A tryptophan on a β-strand is the most distinctive residue of this site on the SOS response-associated peptidase from Zoogloeaceae, the target for a 69-residue minibinder. Every structure and outcome here reflects a computed view of the interface, and nothing was measured at the bench.

Target sequence: MCSNYHPIGHKELSFFDVPPIDDDIPTGDVYPGGGAPLIYRSGDSAPRASVLGTFGLLPVWAEEPGFAKRTYNARSETVAEKPSFRNAWRKRQLCIVPVSAFYEPCYETGKAVWWAIQRADGRPMALAALWERNTWGEGMPRWSFVVVKY

Starting binder: MKTLQIQEDPETKKLSLYIVDVYEDEKGNRKVRKFDYSKLPSSSSKIPKEIVKKALSKVEFNKEQLGLN

This is the structural model for those sequences.
Amino acid sequence: MCSNYHPIGHKELSFFDVPPIDDDIPTGDVYPGGGAPLIYRSGDSAPRASVLGTFGLLPVWAEEPGFAKRTYNARSETVAEKPSFRNAWRKRQLCIVPVSAFYEPCYETGKAVWWAIQRADGRPMALAALWERNTWGEGMPRWSFVVVKY
Amino acid sequence: MKTLQIQEDPETKKLSLYIVDVYEDEKGNRKVRKFDYSKLPSSSSKIPKEIVKKALSKVEFNKEQLGLN
């Protein structure tokens, strides 16, 4: 289960043919609850767009951003059923999460041995994800996302 | 920490996997070893199959050539 990854910066967004994000993109590895770029379409024919979102999907009924620490990975086998993810799944709220590297533990020796995964050519990778927008009654709209493991 | 590098042929979409290992030798010098996964014996334990499967389960490299699900 991936709990952190290295996001891309503004320069790498050009690999995805999207306008720049106005906000500063956080540097360094992102962990659940942290902010990172996601790329989506608002419709089948719409151009791609990018926004900053919280790593960890915040369902519309979530009351606090801290919920994201429980919802940062989803399994494709169960995503349609899980209360946190089923709304985004049914609405086809799909996105890609661009990464320069992500990290996975290997347990073959009985203890976790961490591995970095990256492209050999230095280009970013695209991970499949779902997004949600949550507007707490007094707050600004918030984007959030969950990486889907197939 | 060890690194798995993935290289995709832009024409054939065939994947090549490399293990990159950074370590210090007996004298404290930083060394790098790079192994092509496709050329190692299948009985070799140097490349964990668990990590290869995990990496390929998340990345949209080649939908048509990925046989690992």
């Amino acid at each position: 289960m991936c709990s952190n990854y290295h996001p891309i910066g503004h320069k790498e967004l050009s690999f995805f043919d999207v306008p720049p994000i106005d906000d500063d993109i956080p540097t360094g590895d992102v962990y659940p609850g942290g902010g990172a770029p996601l790329i989506y379409r608002s419709g089948d024919s719409a151009p791609r767009a990018s926004v900053l979102g919280t790593f960890g999907l915040l369902p519309v009924w979530a009351e606090e951003p801290g919920f994201a620490k429980r919802t940062y990975n989803a399994r494709s086998e169960t995503v349609a059923e899980k209360p946190s993810f089923r709304n985004a799944w049914r609405k086809r709220q799909l996105c890609i999460v661009p990464v320069s590297a992500f990290y996975e533990p290997c347990y073959e020796t009985g203890k976790a041995v961490w591995w970095a995964i990256q492209r050999a050519d230095g280009r970013p990778m695209a991970l499949a994800a779902l997004w949600e927008r949550n507007t707490w009654g007094e707050g600004m709209p918030r984007w959030s996302f969950v990486v889907v493991k197939y | 920490m060890k690194t798995l590098q993935i290289q995709e042929d832009p024409e054939t979409k065939k994947l090549s996997l490399y293990i990159v290992d950074v370590y210090e030798d007996e004298k404290g010098n930083r060394k790098v070893r790079k192994f092509d996964y496709s050329k190692l014996p299948s009985s070799s334990s140097k490349i964990p199959k668990e990590i290869v499967k995990k990496a390929l389960s998340k990345v949209e490299f080649n939908k048509e050539q990925l046989g690992l699900n």

That tryptophan is the target's Trp115. The binder's first strand paired with the target backbone from Ala116 to Ala120, while its helix lay against the target's Glu104 to Glu108. All mutations were in the binder, and each mutant was compared with the parent sequence, meaning the best design up to that point.

## Mutant 1

Gln5→His + Lys58→Tyr replaced a hydrogen bond partner of target Gln118 and a lysine salt-bridged to target Glu104. The complex was predicted to be more loosely bound. His5 kept the hydrogen bond, but Tyr58 offered Glu104 only a neutral one, so losing the charge pair may have contributed.

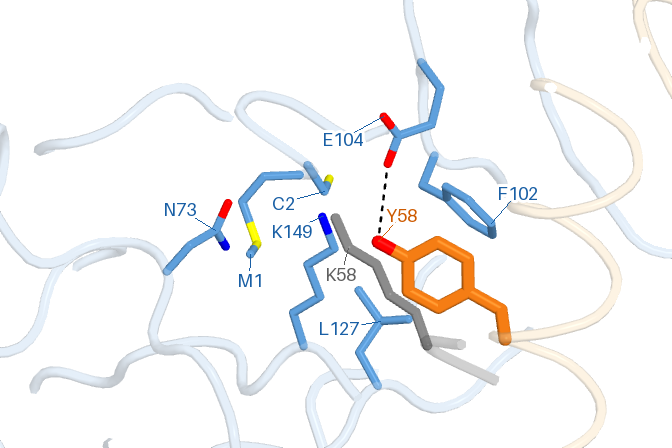
Lys58→Tyr near target Phe102, Glu104 and Leu127, with the old side chain gray, the new one orange and target residues blue. Dashes in these pictures mark polar contacts in a single prediction; the description keeps to bonds found in a majority of the models.

## Mutant 2

Ile19→Met + Lys46→Trp + Ile51→Ala changed two isoleucines resting on target Trp115 and a lysine with no steady contact. Computed against the parent sequence, the outcome was negative for binding. Met19 and Trp46 both reached Trp115, but Ala51 lost that ring and target Cys106, probably leaving a gap under the helix.

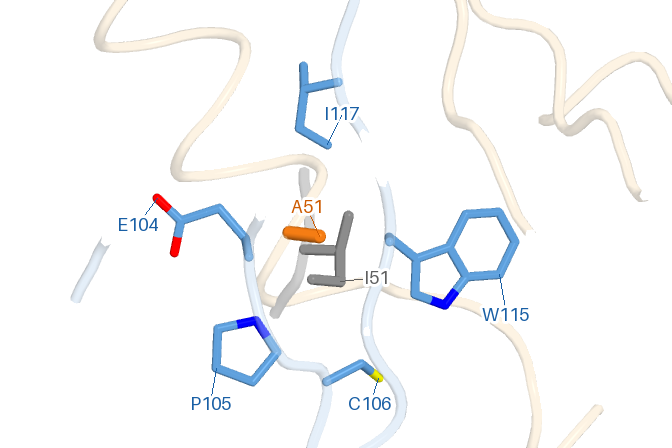
Ile51→Ala beside target Glu104, Cys106 and Trp115.

## Mutant 3

In Thr3→Glu + Leu4→Val + Glu50→Ile, the first two positions had lain along target Trp115 to Gln118, and Glu50 had hydrogen-bonded to the backbone of target Tyr107 and Glu108. Versus the parent sequence, predicted binding was far worse. No reliable pose emerged, perhaps because strand and helix contacts were disturbed together.

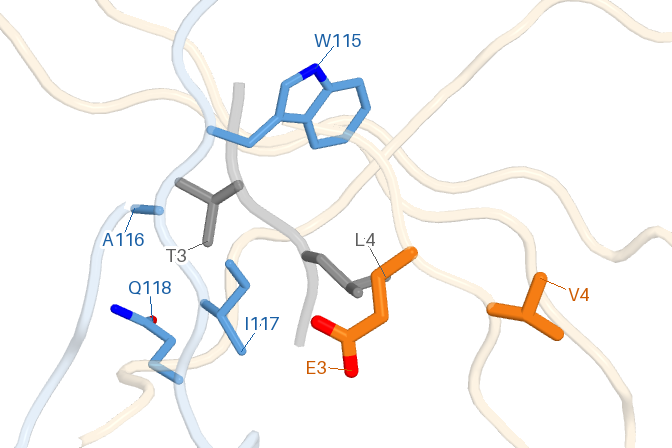
Leu4→Val and Thr3→Glu, overlaid on the parent's pose, along target Trp115 to Gln118.

## Mutant 4

Lys2→Ser + Leu4→Met + Ile6→Val altered the residues whose backbones paired with target Ala116, Gln118 and Ala120. The modelled complex seemed more loosely bound, and the binder's placement was uncertain. Side chains may help hold that pairing, but no individual mutation could be blamed.

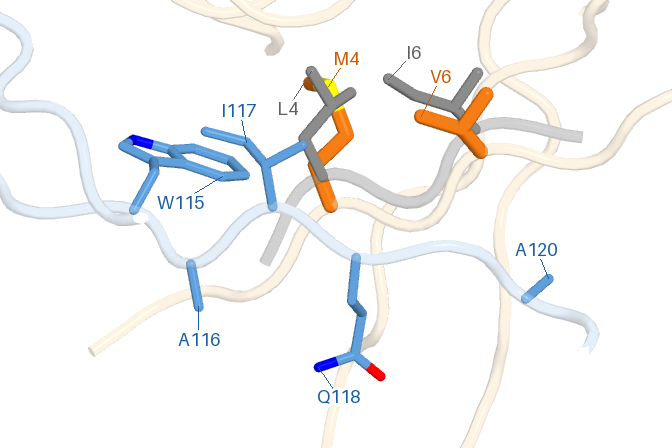
Leu4→Met and Ile6→Val along target Trp115 to Ala120.

## Mutant 5

Gln5→His was tried alone, replacing the glutamine that touched target Gln118 and Ala120. The computed outcome was negative for binding. His5 still touched both but made no hydrogen bond to Gln118. Mutant 1 had kept that bond and also fared worse, so its loss may not be the explanation.

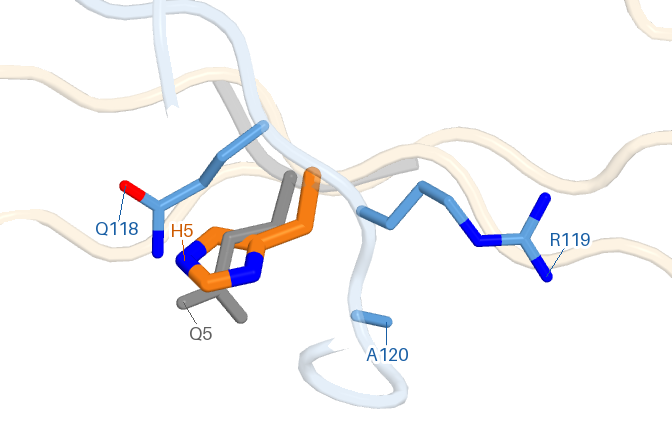
Gln5→His beside target Gln118, Arg119 and Ala120.

## Mutant 6

Gln5→Lys + Ile19→Gly + Phe35→Tyr changed that same glutamine, an isoleucine on target Trp115 and a phenylalanine with no steady contact. This mutant was predicted to bind better and became the parent sequence. Lys5 kept the Gln118 hydrogen bond, Gly19 only grazed Trp115, and Tyr35 stayed off the target. Binder Lys2 picked up target Val113, but the contacts did not clearly explain the gain.

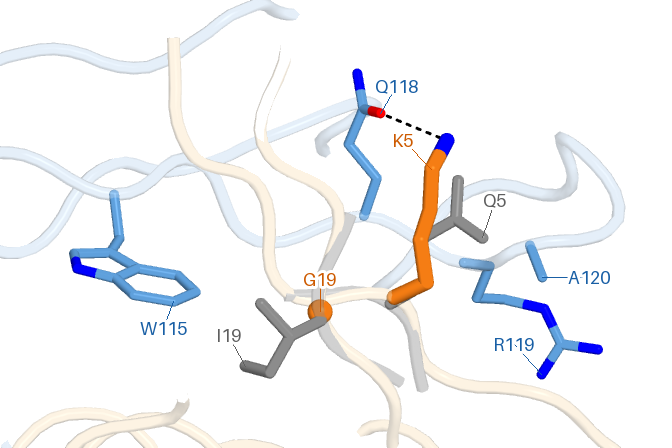
Gln5→Lys and Ile19→Gly near target Trp115, Gln118 and Ala120.

## Mutant 7

Thr3→Leu + Ala55→Leu + Gln65→Leu replaced a threonine on target Ala116 and Gln118, an alanine on target Ile117, and a glutamine without a steady partner. With these, the modelled complex seemed far more loosely bound. Leu3 kept its neighbours and Leu65 found none, while Leu55 touched target Phe102 instead of Ile117. Leucine may have been too bulky for that part of the helix.

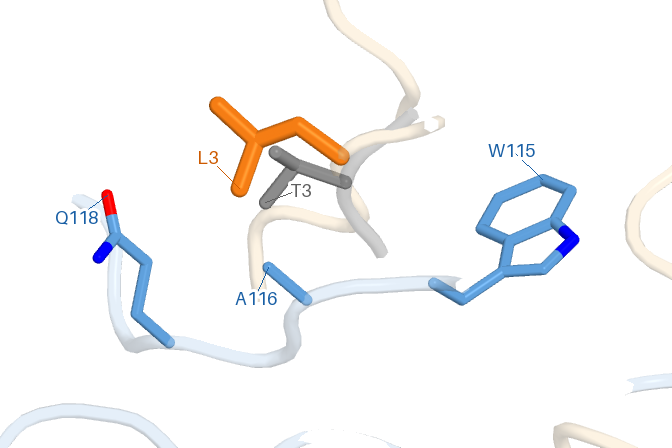
Thr3→Leu beside target Trp115, Ala116 and Gln118.

## Mutant 8

Val59→Ile + Glu60→Val changed two loop residues that had no steady target contact in the parent sequence. The computed outcome was positive for binding, and both were carried forward. Ile59 met target Phe102, while Val60 nestled against target Ile96, Ala126 and Ala128. New backbone hydrogen bonds joined binder Val60 to Ala126 and binder Lys58 to Ala128. Hydrophobic, β-branched residues probably helped the loop lie along this nonpolar strand.

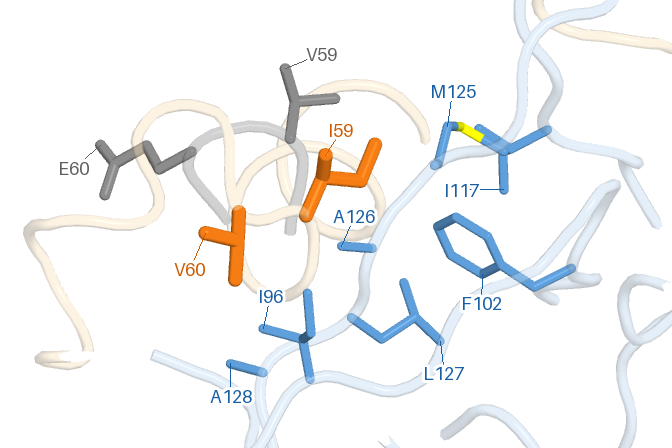
Glu60→Val and Val59→Ile, with the old binder overlaid on the new pose, near target Ile96, Phe102, Ala126 and Ala128.

## Mutant 9

Ile51→Met replaced the helix residue lying against target Glu104, Cys106 and Trp115. Versus the parent sequence, it was predicted to bind about equally well and was not kept. Methionine reached the same residues, suggesting that a similarly sized hydrophobic side chain could fill the space.

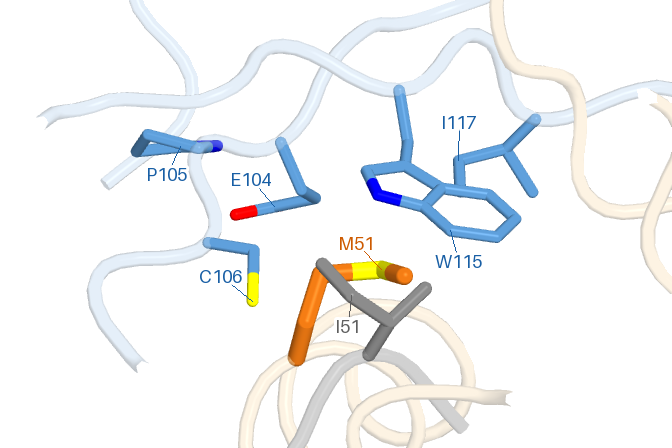
Ile51→Met among target Glu104, Cys106 and Trp115.

## Mutant 10

Lys2→Ile + Pro48→Leu + Ile51→Phe changed three residues around target Trp115, with Lys2 also touching target Val113 and the others target Cys106. The complex was predicted to be more loosely bound. All still touched Trp115, but Ile2 lost Val113 and Leu48 lost Cys106. Phe51 additionally reached target Pro105, so the bulkier residues may have shifted the helix.

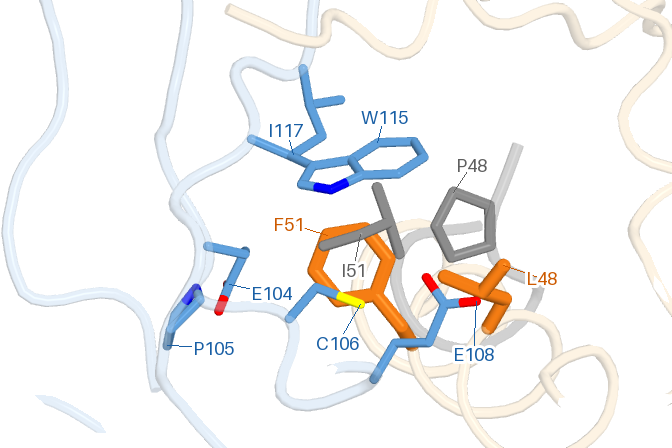
Ile51→Phe and Pro48→Leu near target Pro105, Cys106, Glu108 and Trp115.

## Mutant 11

In Lys2→Ile + Gln7→Phe + Ala55→Ile, the old residues had touched the target at Val113 and Trp115, at Ala120, and at Ile117, respectively. The computed outcome was strongly negative for binding, with no dependable pose. Crowding at binder position 55 would fit mutant 7 too, although neither isolated it.

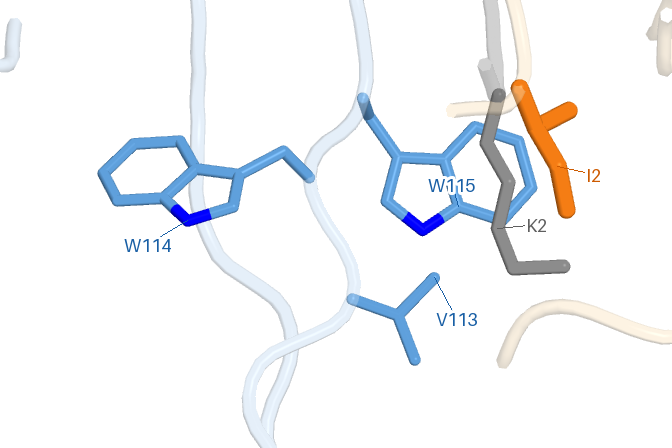
Lys2→Ile beside target Val113, Trp114 and Trp115.

## Mutant 12

Ser57→Ala removed the hydroxyl from a residue that touched target Lys149 and made a backbone hydrogen bond to target Tyr150. Predicted binding was about as good as before, and the parent sequence stayed. Alanine lost Lys149 but kept the backbone bond, so the hydroxyl was probably dispensable.

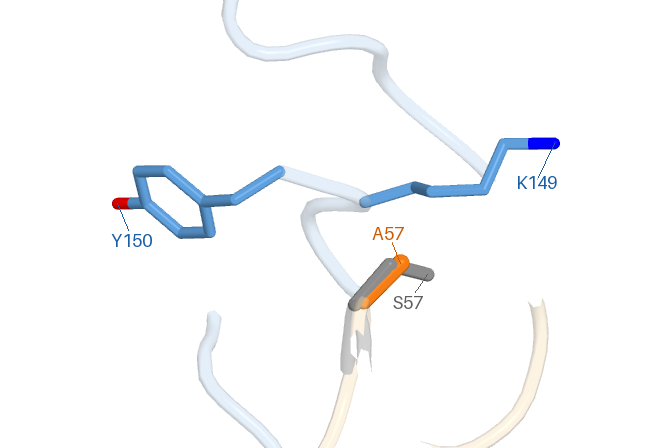
Ser57→Ala next to target Lys149 and Tyr150.

## Mutant 13

Met1→Phe + Tyr35→Phe + Lys58→Leu changed two residues with little or no target contact, plus the lysine paired with target Glu104 and Ala128. The modelled complex seemed more loosely bound. Phe1 found no partner, and Phe35 reached target Trp115. Leu58 touched target Phe102 and Lys149 but lost the salt bridge and the backbone bond, plausibly the main cost.

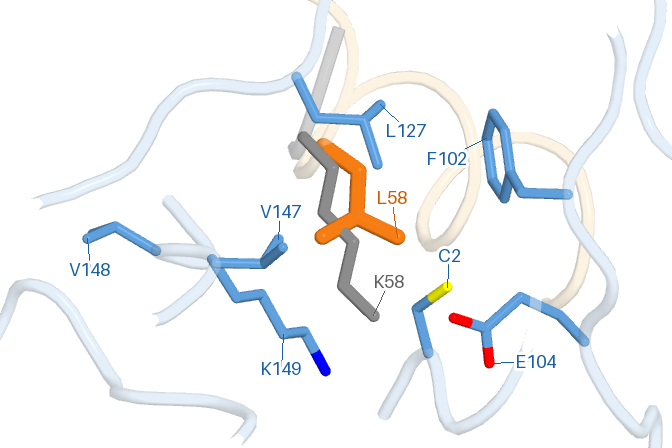
Lys58→Leu near target Phe102, Glu104 and Lys149.

## Mutant 14

Lys5→Asn + Ile6→Tyr + Lys63→Trp replaced two strand residues bonded to target Gln118 and a loop lysine on target Phe16. Computed against the parent sequence, the outcome was strongly negative for binding. Asn5 kept its hydrogen bond, Tyr6 spread onto target Arg119 and Met125, and Trp63 added target Arg48 and Ile96. Binder Glu8 lost its salt bridge to Arg119, but the contacts hardly accounted for so large a drop.

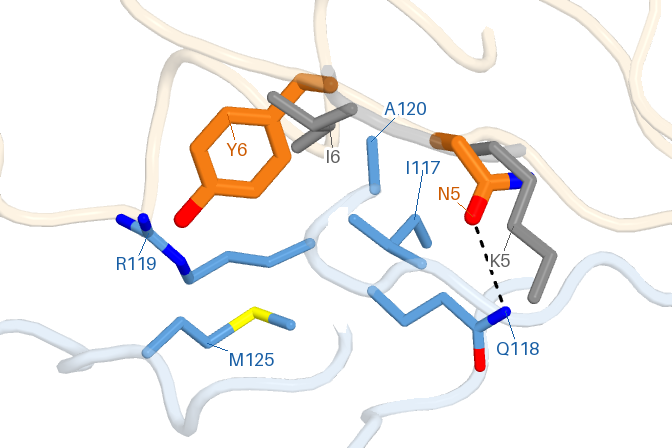
Ile6→Tyr and Lys5→Asn near target Gln118, Arg119, Ala120 and Met125.

## Mutant 15

Lys5→Val + Leu68→Ser changed the lysine on target Gln118 and Ala120 and a leucine brushing target Arg41 and Arg48. Versus the parent sequence, predicted binding was worse. The binder adopted a different pose, with Val5 on target Phe102 and Met125 and Ser68 lacking a steady contact. Valine may have favored that competing hydrophobic placement.

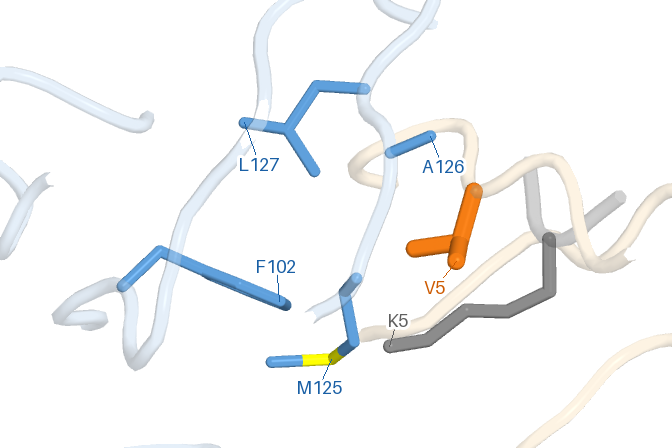
Lys5→Val, with the old binder overlaid on the new pose, near target Phe102 and Met125.

## Mutant 16

Asn69→Met replaced the binder's last residue, which had no steady contact. The modelled complex seemed about as tightly bound, and the mutation was dropped. Met69 reached target Cys95, Ile96 and Ala128, but pinning down a flexible end may have cost as much as it gained.

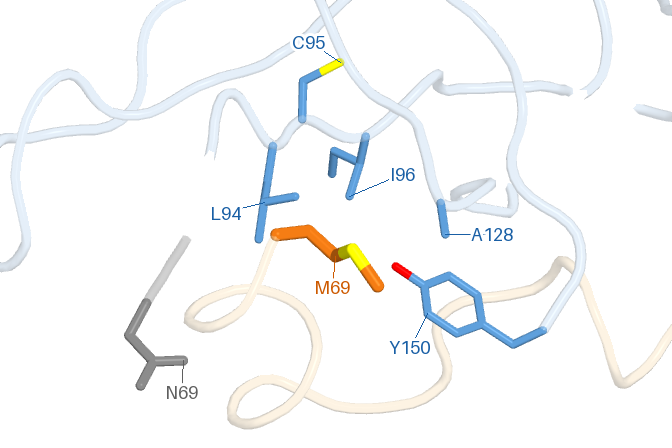
Asn69→Met, with the old binder overlaid on the new pose, near target Cys95, Ile96 and Ala128.

## Mutant 17

Lys58→Arg + Leu66→Met changed the partner of target Glu104 and a leucine on target Ile96. The computed outcome was essentially flat for binding, so neither was kept. Arg58 preserved the salt bridge and backbone bond and added a hydrogen bond to target Asn73, while Met66 added target Phe16. Beside the tyrosine and leucine mutants, this suggested that position 58 suited a positive charge.

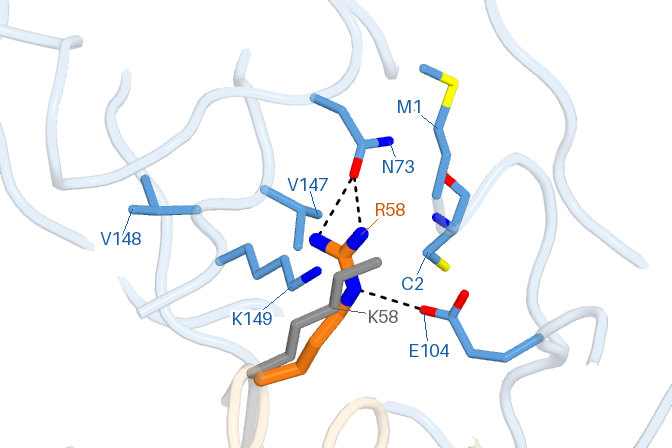
Lys58→Arg near target Asn73, Glu104 and Lys149.

## Mutant 18

Val60→Lys put a charge where valine had touched target Ile96, Ala126 and Ala128. It was predicted to bind about equally well, and the parent sequence stayed. Lys60 traded Ile96 for target Tyr150 but kept the backbone bond to Ala126, which probably mattered more than a hydrophobic side chain.

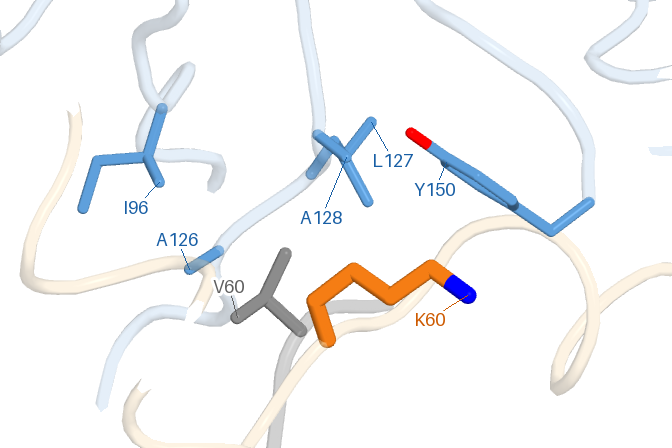
Val60→Lys near target Ile96, Ala126, Ala128 and Tyr150.

## Mutant 19

Leu4→Phe enlarged a strand residue that, in this parent sequence, touched target Ile117 and paired with the backbone of target Ala116 and Gln118. The complex was predicted to be more tightly bound, and the mutation was kept. Phe4 retained those contacts and also reached target Trp115, probably filling the hydrophobic space better. Binder Gln7 gained hydrogen bonds to target Asp121, while the bonds from binder Lys5 to Gln118 and binder Glu8 to target Arg119 disappeared.

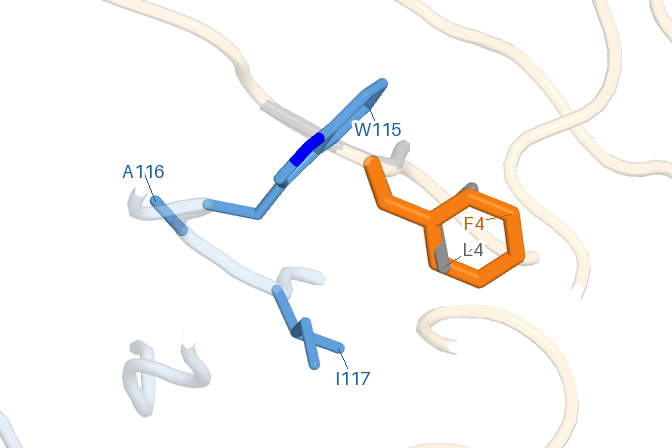
Leu4→Phe against target Trp115, Ala116 and Ile117.

## The resulting design

Mutant 19 was the best overall, carrying Leu4→Phe + Gln5→Lys + Ile19→Gly + Phe35→Tyr + Val59→Ile + Glu60→Val. It had a confidently modelled interface and was predicted to bind far better than the starting binder.

Final binder: MKTFKIQEDPETKKLSLYGVDVYEDEKGNRKVRKYDYSKLPSSSSKIPKEIVKKALSKIVFNKEQLGLN

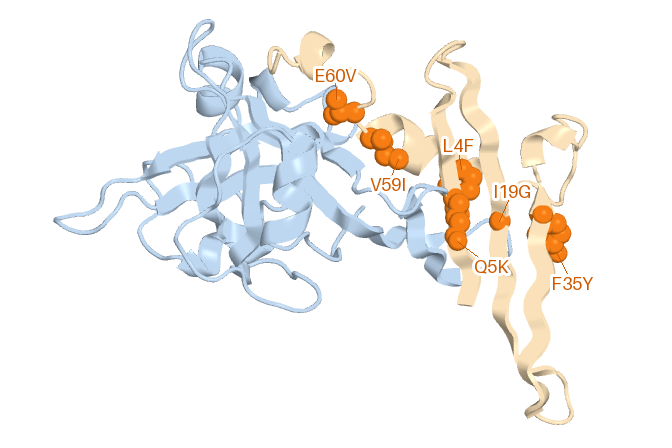
The whole final complex, with the target pale blue, the binder pale orange and side chains that differ from the start as orange spheres.

## What this target wants

The predictions favored backbone pairing in two places: binder positions 2, 4 and 6 along target Ala116 to Ala120, and binder positions 58 and 60 along target Ala126 to Ala128. Around target Trp115 and Ile117, they favored phenylalanine at binder position 4, isoleucine or methionine at 51, and a small residue at 55. Binder position 58 suited lysine or arginine facing target Glu104, and the best design had lysine at 5 and isoleucine at 59, the latter on target Phe102. Position 60 accepted valine or lysine.

The predictions argued against histidine at binder position 5. Less certainly, because these came in combinations, they disfavored a neutral residue at 58, bulk at 55, alanine or phenylalanine at 51, and replacing Lys2 or Ile6. Extra contacts from the binder's tail brought no predicted gain.